# Side-chain requirements of a minibinder against an HD/PDEase domain-containing protein

A binder for this site on an HD/PDEase domain-containing protein from Dikarya faces a chemically mixed surface, where aromatic and aliphatic side chains lie among arginines, lysines and acidic residues. Covering a nonpolar group releases water favorably, whereas covering a charge is costly unless a polar partner takes the water's place. The problem is to satisfy both kinds of group with a single helical protein of 77 residues.

Target sequence, possibly one domain of the protein: MCPTFTLDNASNPSTSDIPQCVPSDPISRSAYAVAASHLPPAILNHSLRVWIYARTLFTSQSQSQSETIEPPHRLALLFTACIMHDIGAIPAFAHIGSVDELQRFEIEGADAAVAQLKSSGDPSISPVDIDEVWRAIALHTTPQIAERMGGMVRIVRLAVLTDFGRGDVEESVRKEVESQFGRLEIEKVLGDAIVKQALDSPMPEKKAPAASWPNNLLEARRAHSERDGVNKRS

Starting binder: SEEFSKMTSTEQKEYNTEMIEINAEEIEELAEQLEEVIEAGDSPENQERAEELQRQINAVDDEKFESQWKLLVYESI

The two are predicted to dock like this:
């Protein structure tokens, strides 16, 4: 009985460049196309690993709560949140020119995902769905609060933590996922992109506000400040 | 670097923790050598050696910071 919610689409193999874990529905395929065309390999791989962890959490949660079958579009929304959650770190989706438009990369990514979902024109995507995807991305780096929220917000947060070694995944599963989608120095690639956005903006504290993850990264780089402007070494 | 990118995230955290300790010890050793050169006087030879030791300290400190940066990403998100 193949209907036991395998996330792989049996018809998907016709598109050899798309990983098999990507859902075959139009919403997921469209979000993947945007992400694959803009994300560096390290961030795309991280986002795919996050999707794999989030899918497992979602499936386990749905079975435990049992009495309501989740609509198929919920997995597509979850995939969109996962694959686009760091897209705000990419210059094409970032606002760094005008002080009035400055916002942290998590919100840039949330706004991009909302725009992507709205561009689909799919009438089954409700305003509540849009808001949930927005919140899942906007809060994915907000410790304790995101974990205490329900639904997709909590699932995406936990999946992100899992990919940074702070989740309850078996090591053999982690090794398998990371062998399929290598880490490719994600910590450096993502962290550098976030700090660069702040430093390139006219008001870094809006891109990296106090008590935020971007601010933790910016302040660490500033504390090592001998490197800015004097990084010439032979 | 290729060896690092083949590690799991768990192995990478352990590696970076160890590298911070190793690099901190190397900085201490180089700093002791630098102090000895400074105390030896201001000859051109001593000035050149001090500049080389400072370059080495800076390079090891940069390596230590890369490890600290990666752990910060793991731990602060």
């Amino acid at each position: 009985m193949c209907p036991t919610f395998t996330l792989d689409n049996a018809s998907n193999p016709s598109t050899s460049d798309i990983p098999q874990c990507v859902p075959s529905d139009p919403i997921s395929r469209s979000a993947y196309a945007v992400a694959a065309s803009h994300l560096p390999p390290a961030i795309l791989n991280h986002s795919l690993r996050v999707w794999i962890y989030a899918r497992t959490l979602f499936t386990s949660q749905s079975q435990s709560q049992s009495e309501t079958i989740e609509p198929p579009h919920r997995l597509a929304l979850l995939f969109t949140a996962c694959i686009m959650h760091d897209i705000g770190a990419i210059p094409a989706f970032a606002h760094i020119g005008s002080v009035d438009e400055l916002q942290r990369f998590e919100i840039e990514g949330a706004d991009a995902a909302v725009a992507q979902l709205k561009s689909s024109g799919d009438p089954s995507i409700s305003p509540v769905d849009i808001d949930e995807v927005w919140r899942a991305i906007a809060l994915h780096t907000t410790p304790q609060i995101a974990e205490r929220m329900g639904g997709m917000v909590r699932i995406v947060r936990l999946a992100v933590l899992t990919d940074f070694g702070r989740g309850d995944v078996e090591e053999s599963v982690r090794k398998e996922v990371e062998s399929q989608f290598g880490r490719l120095e994600i910590e450096k690639v993502l962290g550098d992109a976030i700090v660069k956005q702040a430093l390139d903006s006219p008001m870094p504290e809006k891109k990296a506000p106090a008590a935020s993850w971007p601010n933790n990264l910016l302040e660490a780089r500033r504390a090592h400040s001998e490197r800015d402007g004097v990084n010439k070494r032979s | 670097s290729e060896e690092f990118s083949k590690m799991t995230s768990t192995e990478q955290k352990e590696y970076n923790t160890e590298m911070i300790e190793i690099n901190a010890e190397e900085i201490e050793e180089l700093a002791e050598q630098l102090e000895e050169v400074i105390e030896a006087g201001d000859s051109p030879e001593n000035q050149e050696r001090a500049e080389e030791l400072q370059r080495q300290i800076n390079a090891v400190d940069d390596e230590k910071f890369e490890s600290q940066w990666k752990l910060l990403v793991y731990e602060s998100i």

Every structure and every statement about binding here comes from computation, and none from experiment. Each mutant is made from and compared with the parent, meaning the best design so far. All mutations are in the binder, and all residues numbered above 77 belong to the target.

## The binder's C-terminus

With lysine in place of Val73 and glutamine in place of Ile77, predicted affinity decreases sharply. In the parent, Val73 on helix 3 rests against target Phe164, Glu187 and Trp213. The terminal Ile77 nestles among target Thr141, Val160, Phe164 and Trp213, while its backbone hydrogen-bonds to Arg157 and Arg166. The mutant cannot be placed reliably on the target. Polar groups probably suit this largely nonpolar pocket poorly, although the two mutations cannot be judged separately. Neither is kept.

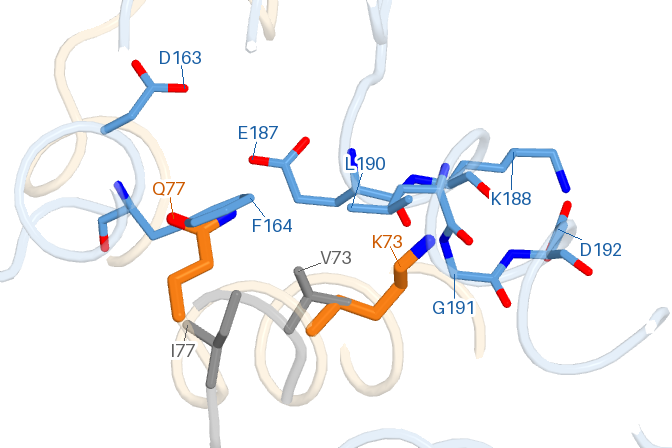
Lysine in place of Val73 and glutamine in place of Ile77, overlaid on the parent's pose near target Phe164, Glu187 and Gly191, with old side chains gray, new ones orange and target residues blue. In every panel, a dashed line is a polar contact in that particular model; the description keeps to bonds found in a majority of the models.

## Helices 2 and 3

Lysine in place of Gln12 leaves predicted affinity about the same. The glutamine, on helix 2, hydrogen-bonds to target Arg183, whereas the lysine sets a positive charge beside that arginine. New contacts from binder Thr10 to target Glu171 and from the binder's Tyr74 backbone to target Arg166 may offset the repulsion. The parent is retained.

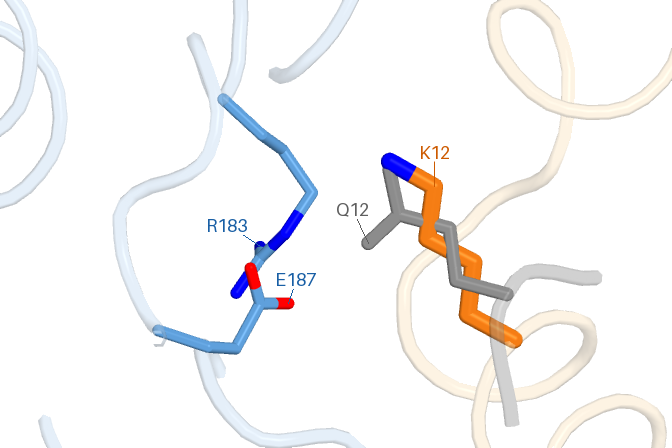
Lysine in place of Gln12, with target Arg183 and Glu187.

A mutant with lysine in place of Leu72 is predicted to bind about as tightly as the parent. This helix 3 position exchanges contact with target Leu217 for contact with Asn216 and Ala220. The methylene groups of lysine can plausibly stand in for leucine if the charged tip stays in water. Leu72 remains.

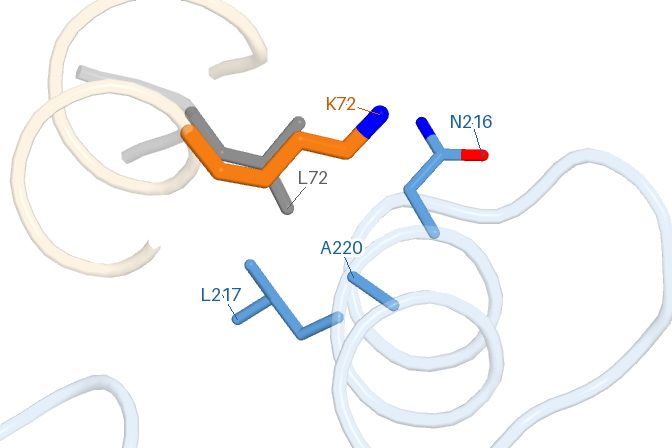
Lysine in place of Leu72, beside target Asn216, Leu217 and Ala220.

Leucine in place of Trp69 is predicted neither to strengthen nor to weaken binding appreciably. The tryptophan extends from helix 3 across target Gly191, Val195, Leu217 and Arg221, while leucine only grazes Asp192, Leu217, Ala220 and Arg221. The contacts do not explain why losing this packing costs so little. The mutation is not adopted.

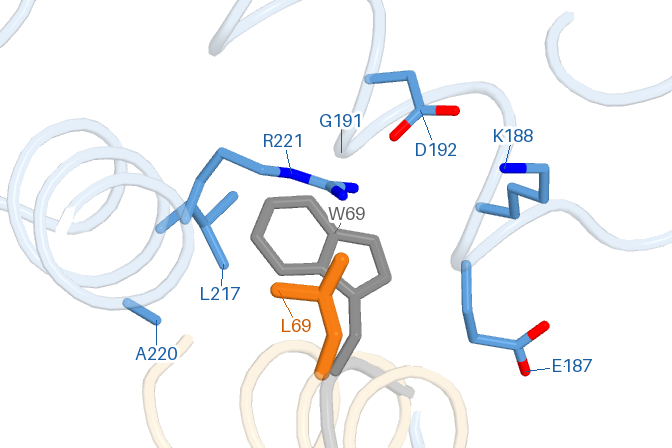
Leucine in place of Trp69, with target Gly191, Asp192, Leu217, Ala220 and Arg221.

## The chain ends and the middle of helix 3

Asparagine in place of Ser1 has little effect on predicted affinity. The N-terminal serine makes only glancing contact with target Glu185, and the asparagine finds no lasting partner, so little appears to be at stake. The parent is unchanged.

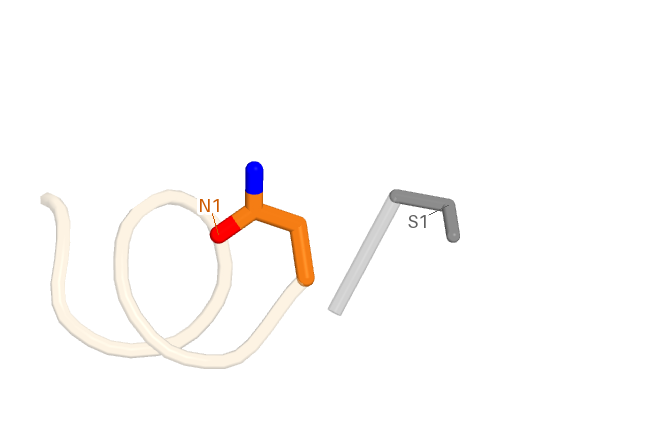
Asparagine in place of Ser1, with the parent overlaid on the mutant's pose and no target residue near enough to draw.

With leucine in place of Ile77, predicted affinity holds steady. Leucine loses the contact with target Val160 but still lies against Thr141, Phe164 and Trp213, and the backbone hydrogen bonds to Arg157 and Arg166 persist. The pocket seems to accept either branching pattern in an aliphatic side chain of this size. Isoleucine stays.

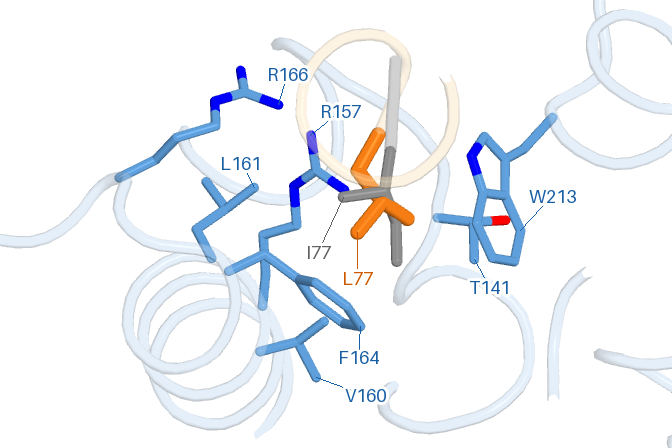
Leucine in place of Ile77, among target Thr141, Arg157, Val160, Phe164, Arg166 and Trp213.

Glycine in place of Asp61 leaves the predicted stability of the complex essentially unaltered. Both residues merely brush target His224 from helix 3. Glycine generally makes a helix less stable, but no net penalty is evident here, and the aspartate is retained.

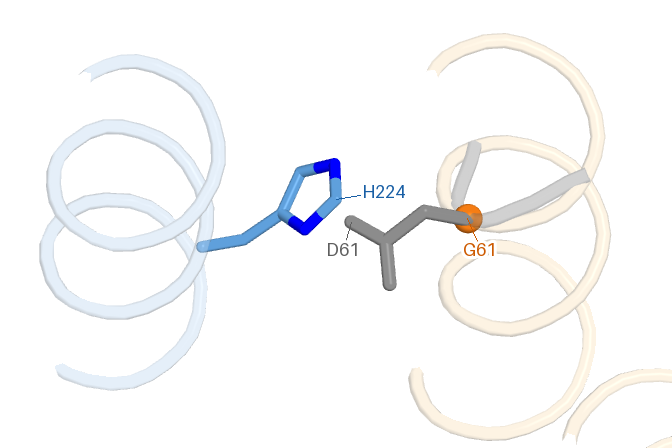
Glycine in place of Asp61, near target His224.

Valine in place of Met7, together with glutamate in place of Ile77, is predicted to weaken binding greatly. Met7 lies in a binder loop and only skims target Glu178 and Arg183, whereas Ile77 occupies the pocket at Phe164 and Trp213. No dependable binding mode emerges for the mutant, which is discarded. The cost of burying a carboxylate is the likelier cause, although the valine is not tested alone.

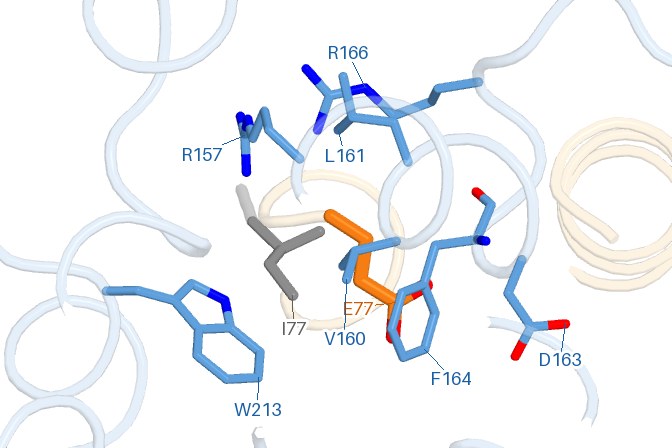
Glutamate in place of Ile77, overlaid on the parent's pose among target Arg157, Val160, Phe164, Arg166 and Trp213.

For lysine in place of Ser1 with aspartate in place of Ile77, predicted affinity is far lower. The mutant's position on the target is too uncertain to assign contacts. Because Ser1 scarcely reaches the target and tolerates asparagine, suspicion falls mainly on the aspartate. Target Arg157 and Arg166 might seem to invite an acid, but in the parent they bind the backbone of residue 77, while its side chain faces mostly nonpolar groups. The parent stands.

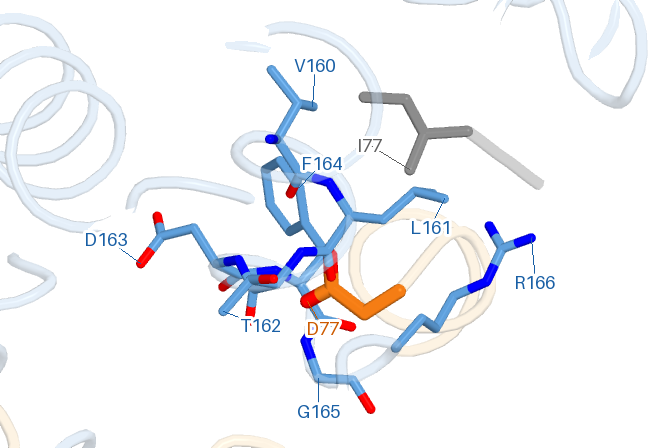
Aspartate in place of Ile77, overlaid on the parent's pose near target Val160, Asp163, Phe164 and Arg166.

Proline in place of Ile77 is predicted to destabilize the complex. Proline still meets target Phe164 and Trp213 and keeps the backbone hydrogen bond to Arg157, but it loses Thr141, Val160 and the bond to Arg166. Binder Ser76 now leans on target Trp213 without hydrogen-bonding to it, and the salt bridge from binder Lys70 to target Glu185 disappears. Nonpolar character alone seems insufficient, perhaps because the ring has less reach and constrains the backbone. The mutation is dropped.

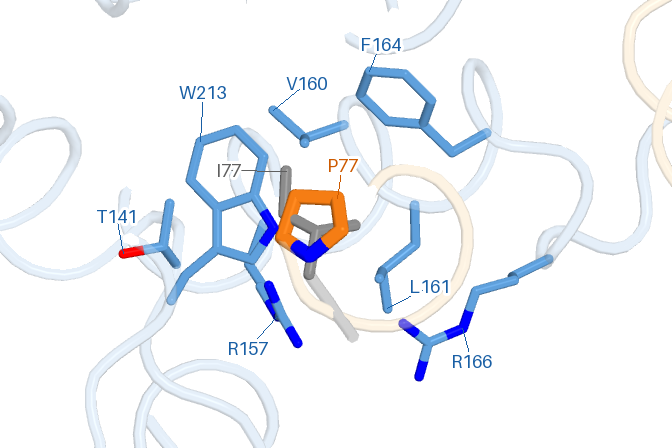
Proline in place of Ile77, with target Thr141, Arg157, Val160, Phe164, Arg166 and Trp213.

The mutant carrying leucine in place of Phe65 is predicted to bind more weakly. The phenyl ring on helix 3 lies against target Ala220, Arg221 and His224, whereas leucine contacts His224 and Arg227. Binder Asp62 loses its hydrogen bond to His224, and Lys70 its salt bridge. New contacts at binder Thr8, Thr10 and Tyr74 do not compensate. A broad, flat ring probably covers this stretch of target helix better than a branched chain does, and Phe65 is kept.

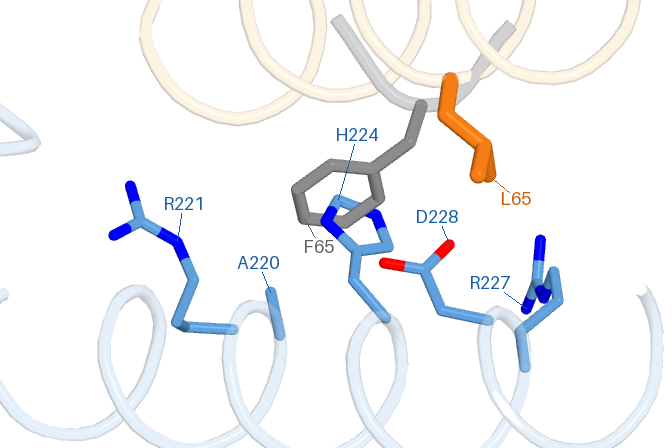
Leucine in place of Phe65, beside target Ala220, Arg221, His224 and Arg227.

Asparagine in place of Val73, combined with serine in place of Ile77, is predicted to destabilize the complex severely. Both original side chains contact target Phe164 and Trp213, and the mutant has no trustworthy bound arrangement. Since both replacements are neutral, losing nonpolar packing at this pair appears damaging even without an added charge. Neither mutation goes forward.

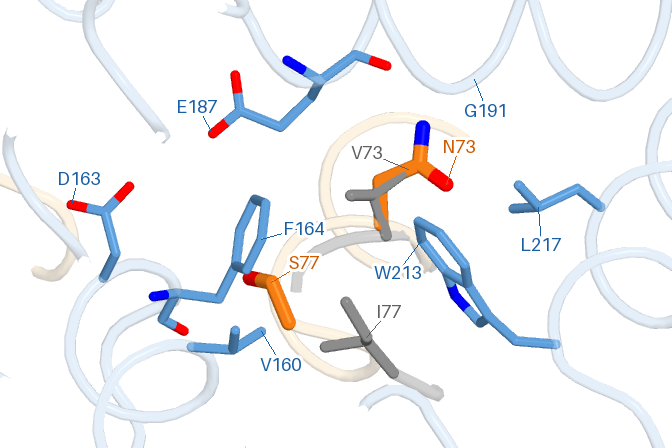
Asparagine in place of Val73 and serine in place of Ile77, overlaid on the parent's pose near target Val160, Phe164, Glu187 and Trp213.

## The N-terminal helices and the face of helix 3

With alanine in place of Ser9, predicted affinity increases. The serine, on helix 2, hydrogen-bonds to target Glu178 through both side chain and backbone, and rests against Arg183. Alanine keeps the backbone bond and contacts Arg174 instead. Binder Thr8 and Thr10 gain packing against target Arg174 and Glu171, respectively, and binder Lys13 bonds to the backbone of target Gly165, although the Lys70 salt bridge is lost. Alanine's preference for helices and its lower desolvation cost may help this segment settle. This mutant becomes the parent.

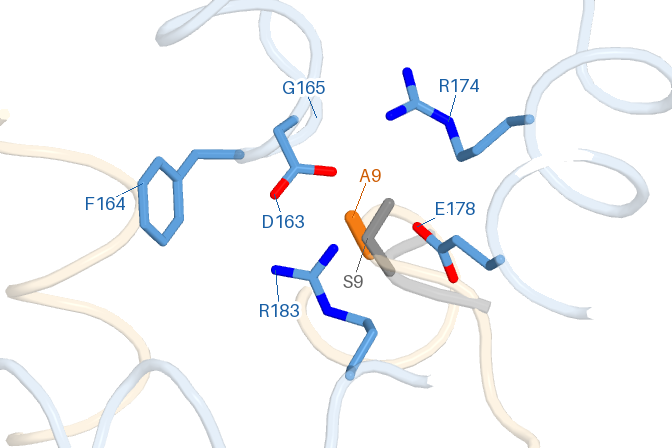
Alanine in place of Ser9, with target Gly165, Arg174, Glu178 and Arg183.

Tyrosine in place of Phe4 and phenylalanine in place of Trp69 are together predicted to strengthen binding. On helix 1, Phe4 lies against target Glu185, whereas the tyrosine contacts Glu187 and hydrogen-bonds to it. Phe69 preserves the tryptophan's contacts with target Gly191, Val195, Leu217 and Arg221. Binder Ala9 and Gln12 also pick up contacts with target Arg183, as does binder Asn58 with target Asn231. The gain could reflect the new hydroxyl, the smaller ring or both, and the two mutations are carried forward together.

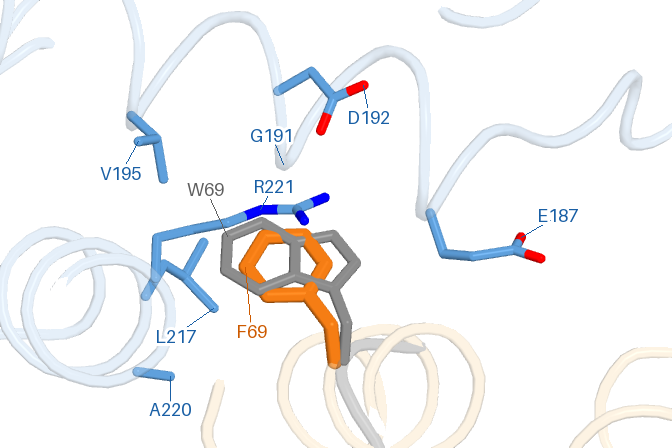
Phenylalanine in place of Trp69, among target Gly191, Val195, Leu217 and Arg221.

Histidine in place of Gln54 makes no appreciable difference to predicted affinity. A faint contact with target Asn231 gives way to a faint one with Ser234, suggesting that this part of helix 3 lies at the margin of the interface. The glutamine remains.

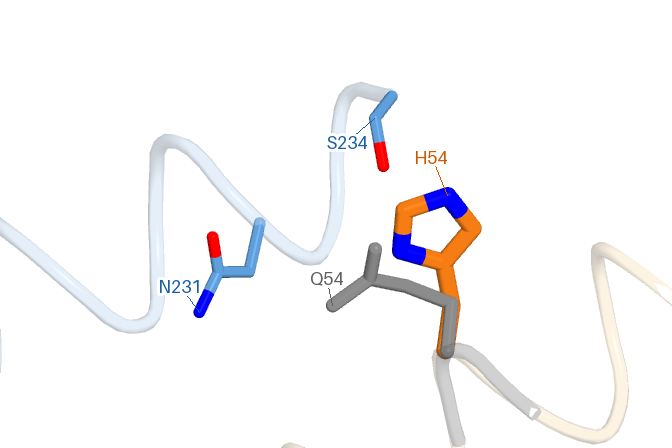
Histidine in place of Gln54, near target Asn231 and Ser234.

Arginine in place of Tyr74 yields a mutant that is predicted to bind more tightly. The tyrosine, on helix 3, lies against target Phe164, Arg183 and Glu187 and hydrogen-bonds to Arg183. Arginine keeps the packing with Phe164 and Glu187, adding a salt bridge to Glu187 and a backbone hydrogen bond to Arg166. Its long stem and charged tip plausibly suit this boundary between nonpolar and acidic surface, despite the nearby positive charge of Arg183.

Elsewhere, binder Ser5 gains packing and a backbone hydrogen bond with target Leu184, and binder Gln12 settles against Arg183. The binder loses the hydrogen bonds from Tyr4 and Lys13, along with the contact between Phe69 and target Arg221, so the salt bridge is only part of a wider adjustment. The mutant is the new parent.

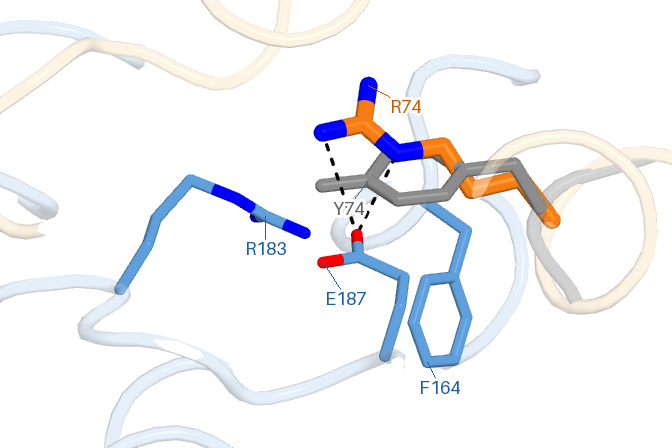
Arginine in place of Tyr74, with target Phe164, Arg183 and Glu187.

With tyrosine in place of Ser76, predicted affinity is much the same. The serine, at the end of helix 3, hydrogen-bonds to target Trp213 and touches Asn216. Tyrosine keeps only the Asn216 contact, and binder Leu72 no longer rests on target Leu217. The contacts leave it unclear why these losses are tolerated. Serine is retained.

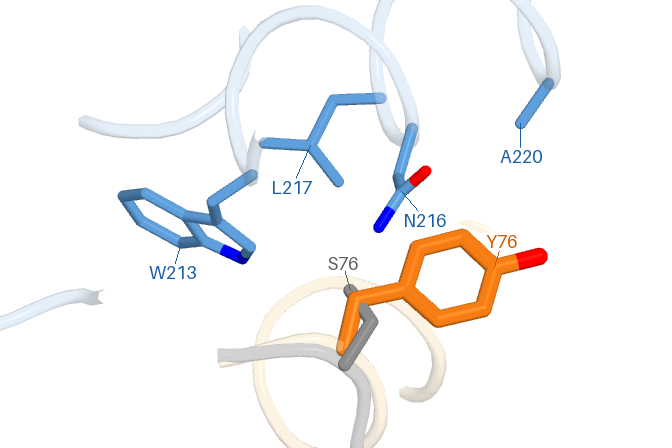
Tyrosine in place of Ser76, beside target Trp213, Asn216, Leu217 and Ala220.

## The interface as a whole

The best design carries tyrosine in place of Phe4, alanine in place of Ser9, phenylalanine in place of Trp69 and arginine in place of Tyr74. Its predicted affinity is far higher than that of the starting binder, and its interface is modelled with confidence.

Best design: SEEYSKMTATEQKEYNTEMIEINAEEIEELAEQLEEVIEAGDSPENQERAEELQRQINAVDDEKFESQFKLLVRESI

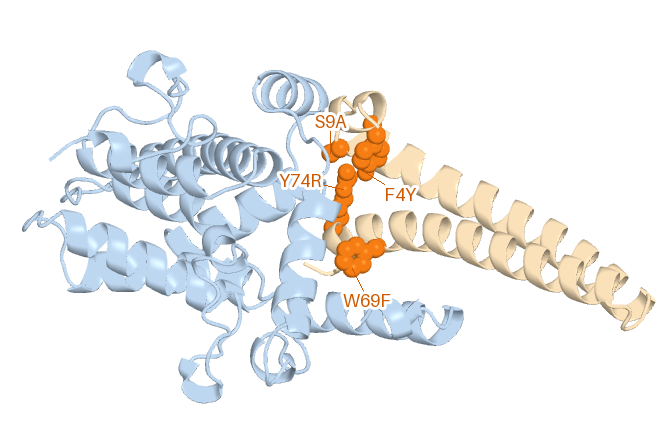
The whole complex, with the target pale blue, the binder pale orange and the side chains that differ from the start as orange spheres.

The predictions favor a binder that presents a nonpolar face along helix 3 and its terminus. This means isoleucine or leucine at position 77, against target Phe164 and Trp213, with the backbone available to Arg157 and Arg166. Valine at 73 adjoins it, although that position is never varied alone. Phenylalanine is preferred to leucine at 65, while position 69 is more permissive, with phenylalanine favored in combination with tyrosine at 4. Around this face, the predictions favor arginine at 74, paired with target Glu187, and alanine at 9, with its backbone bonded to target Glu178. Binder positions 1, 12, 54, 61, 72 and 76 each tolerate the single mutation tried. The changes predicted to weaken binding, and so best avoided, are leucine at 65, proline at 77 and, above all, combinations that put a polar or charged side chain at 77, with or without another at 73.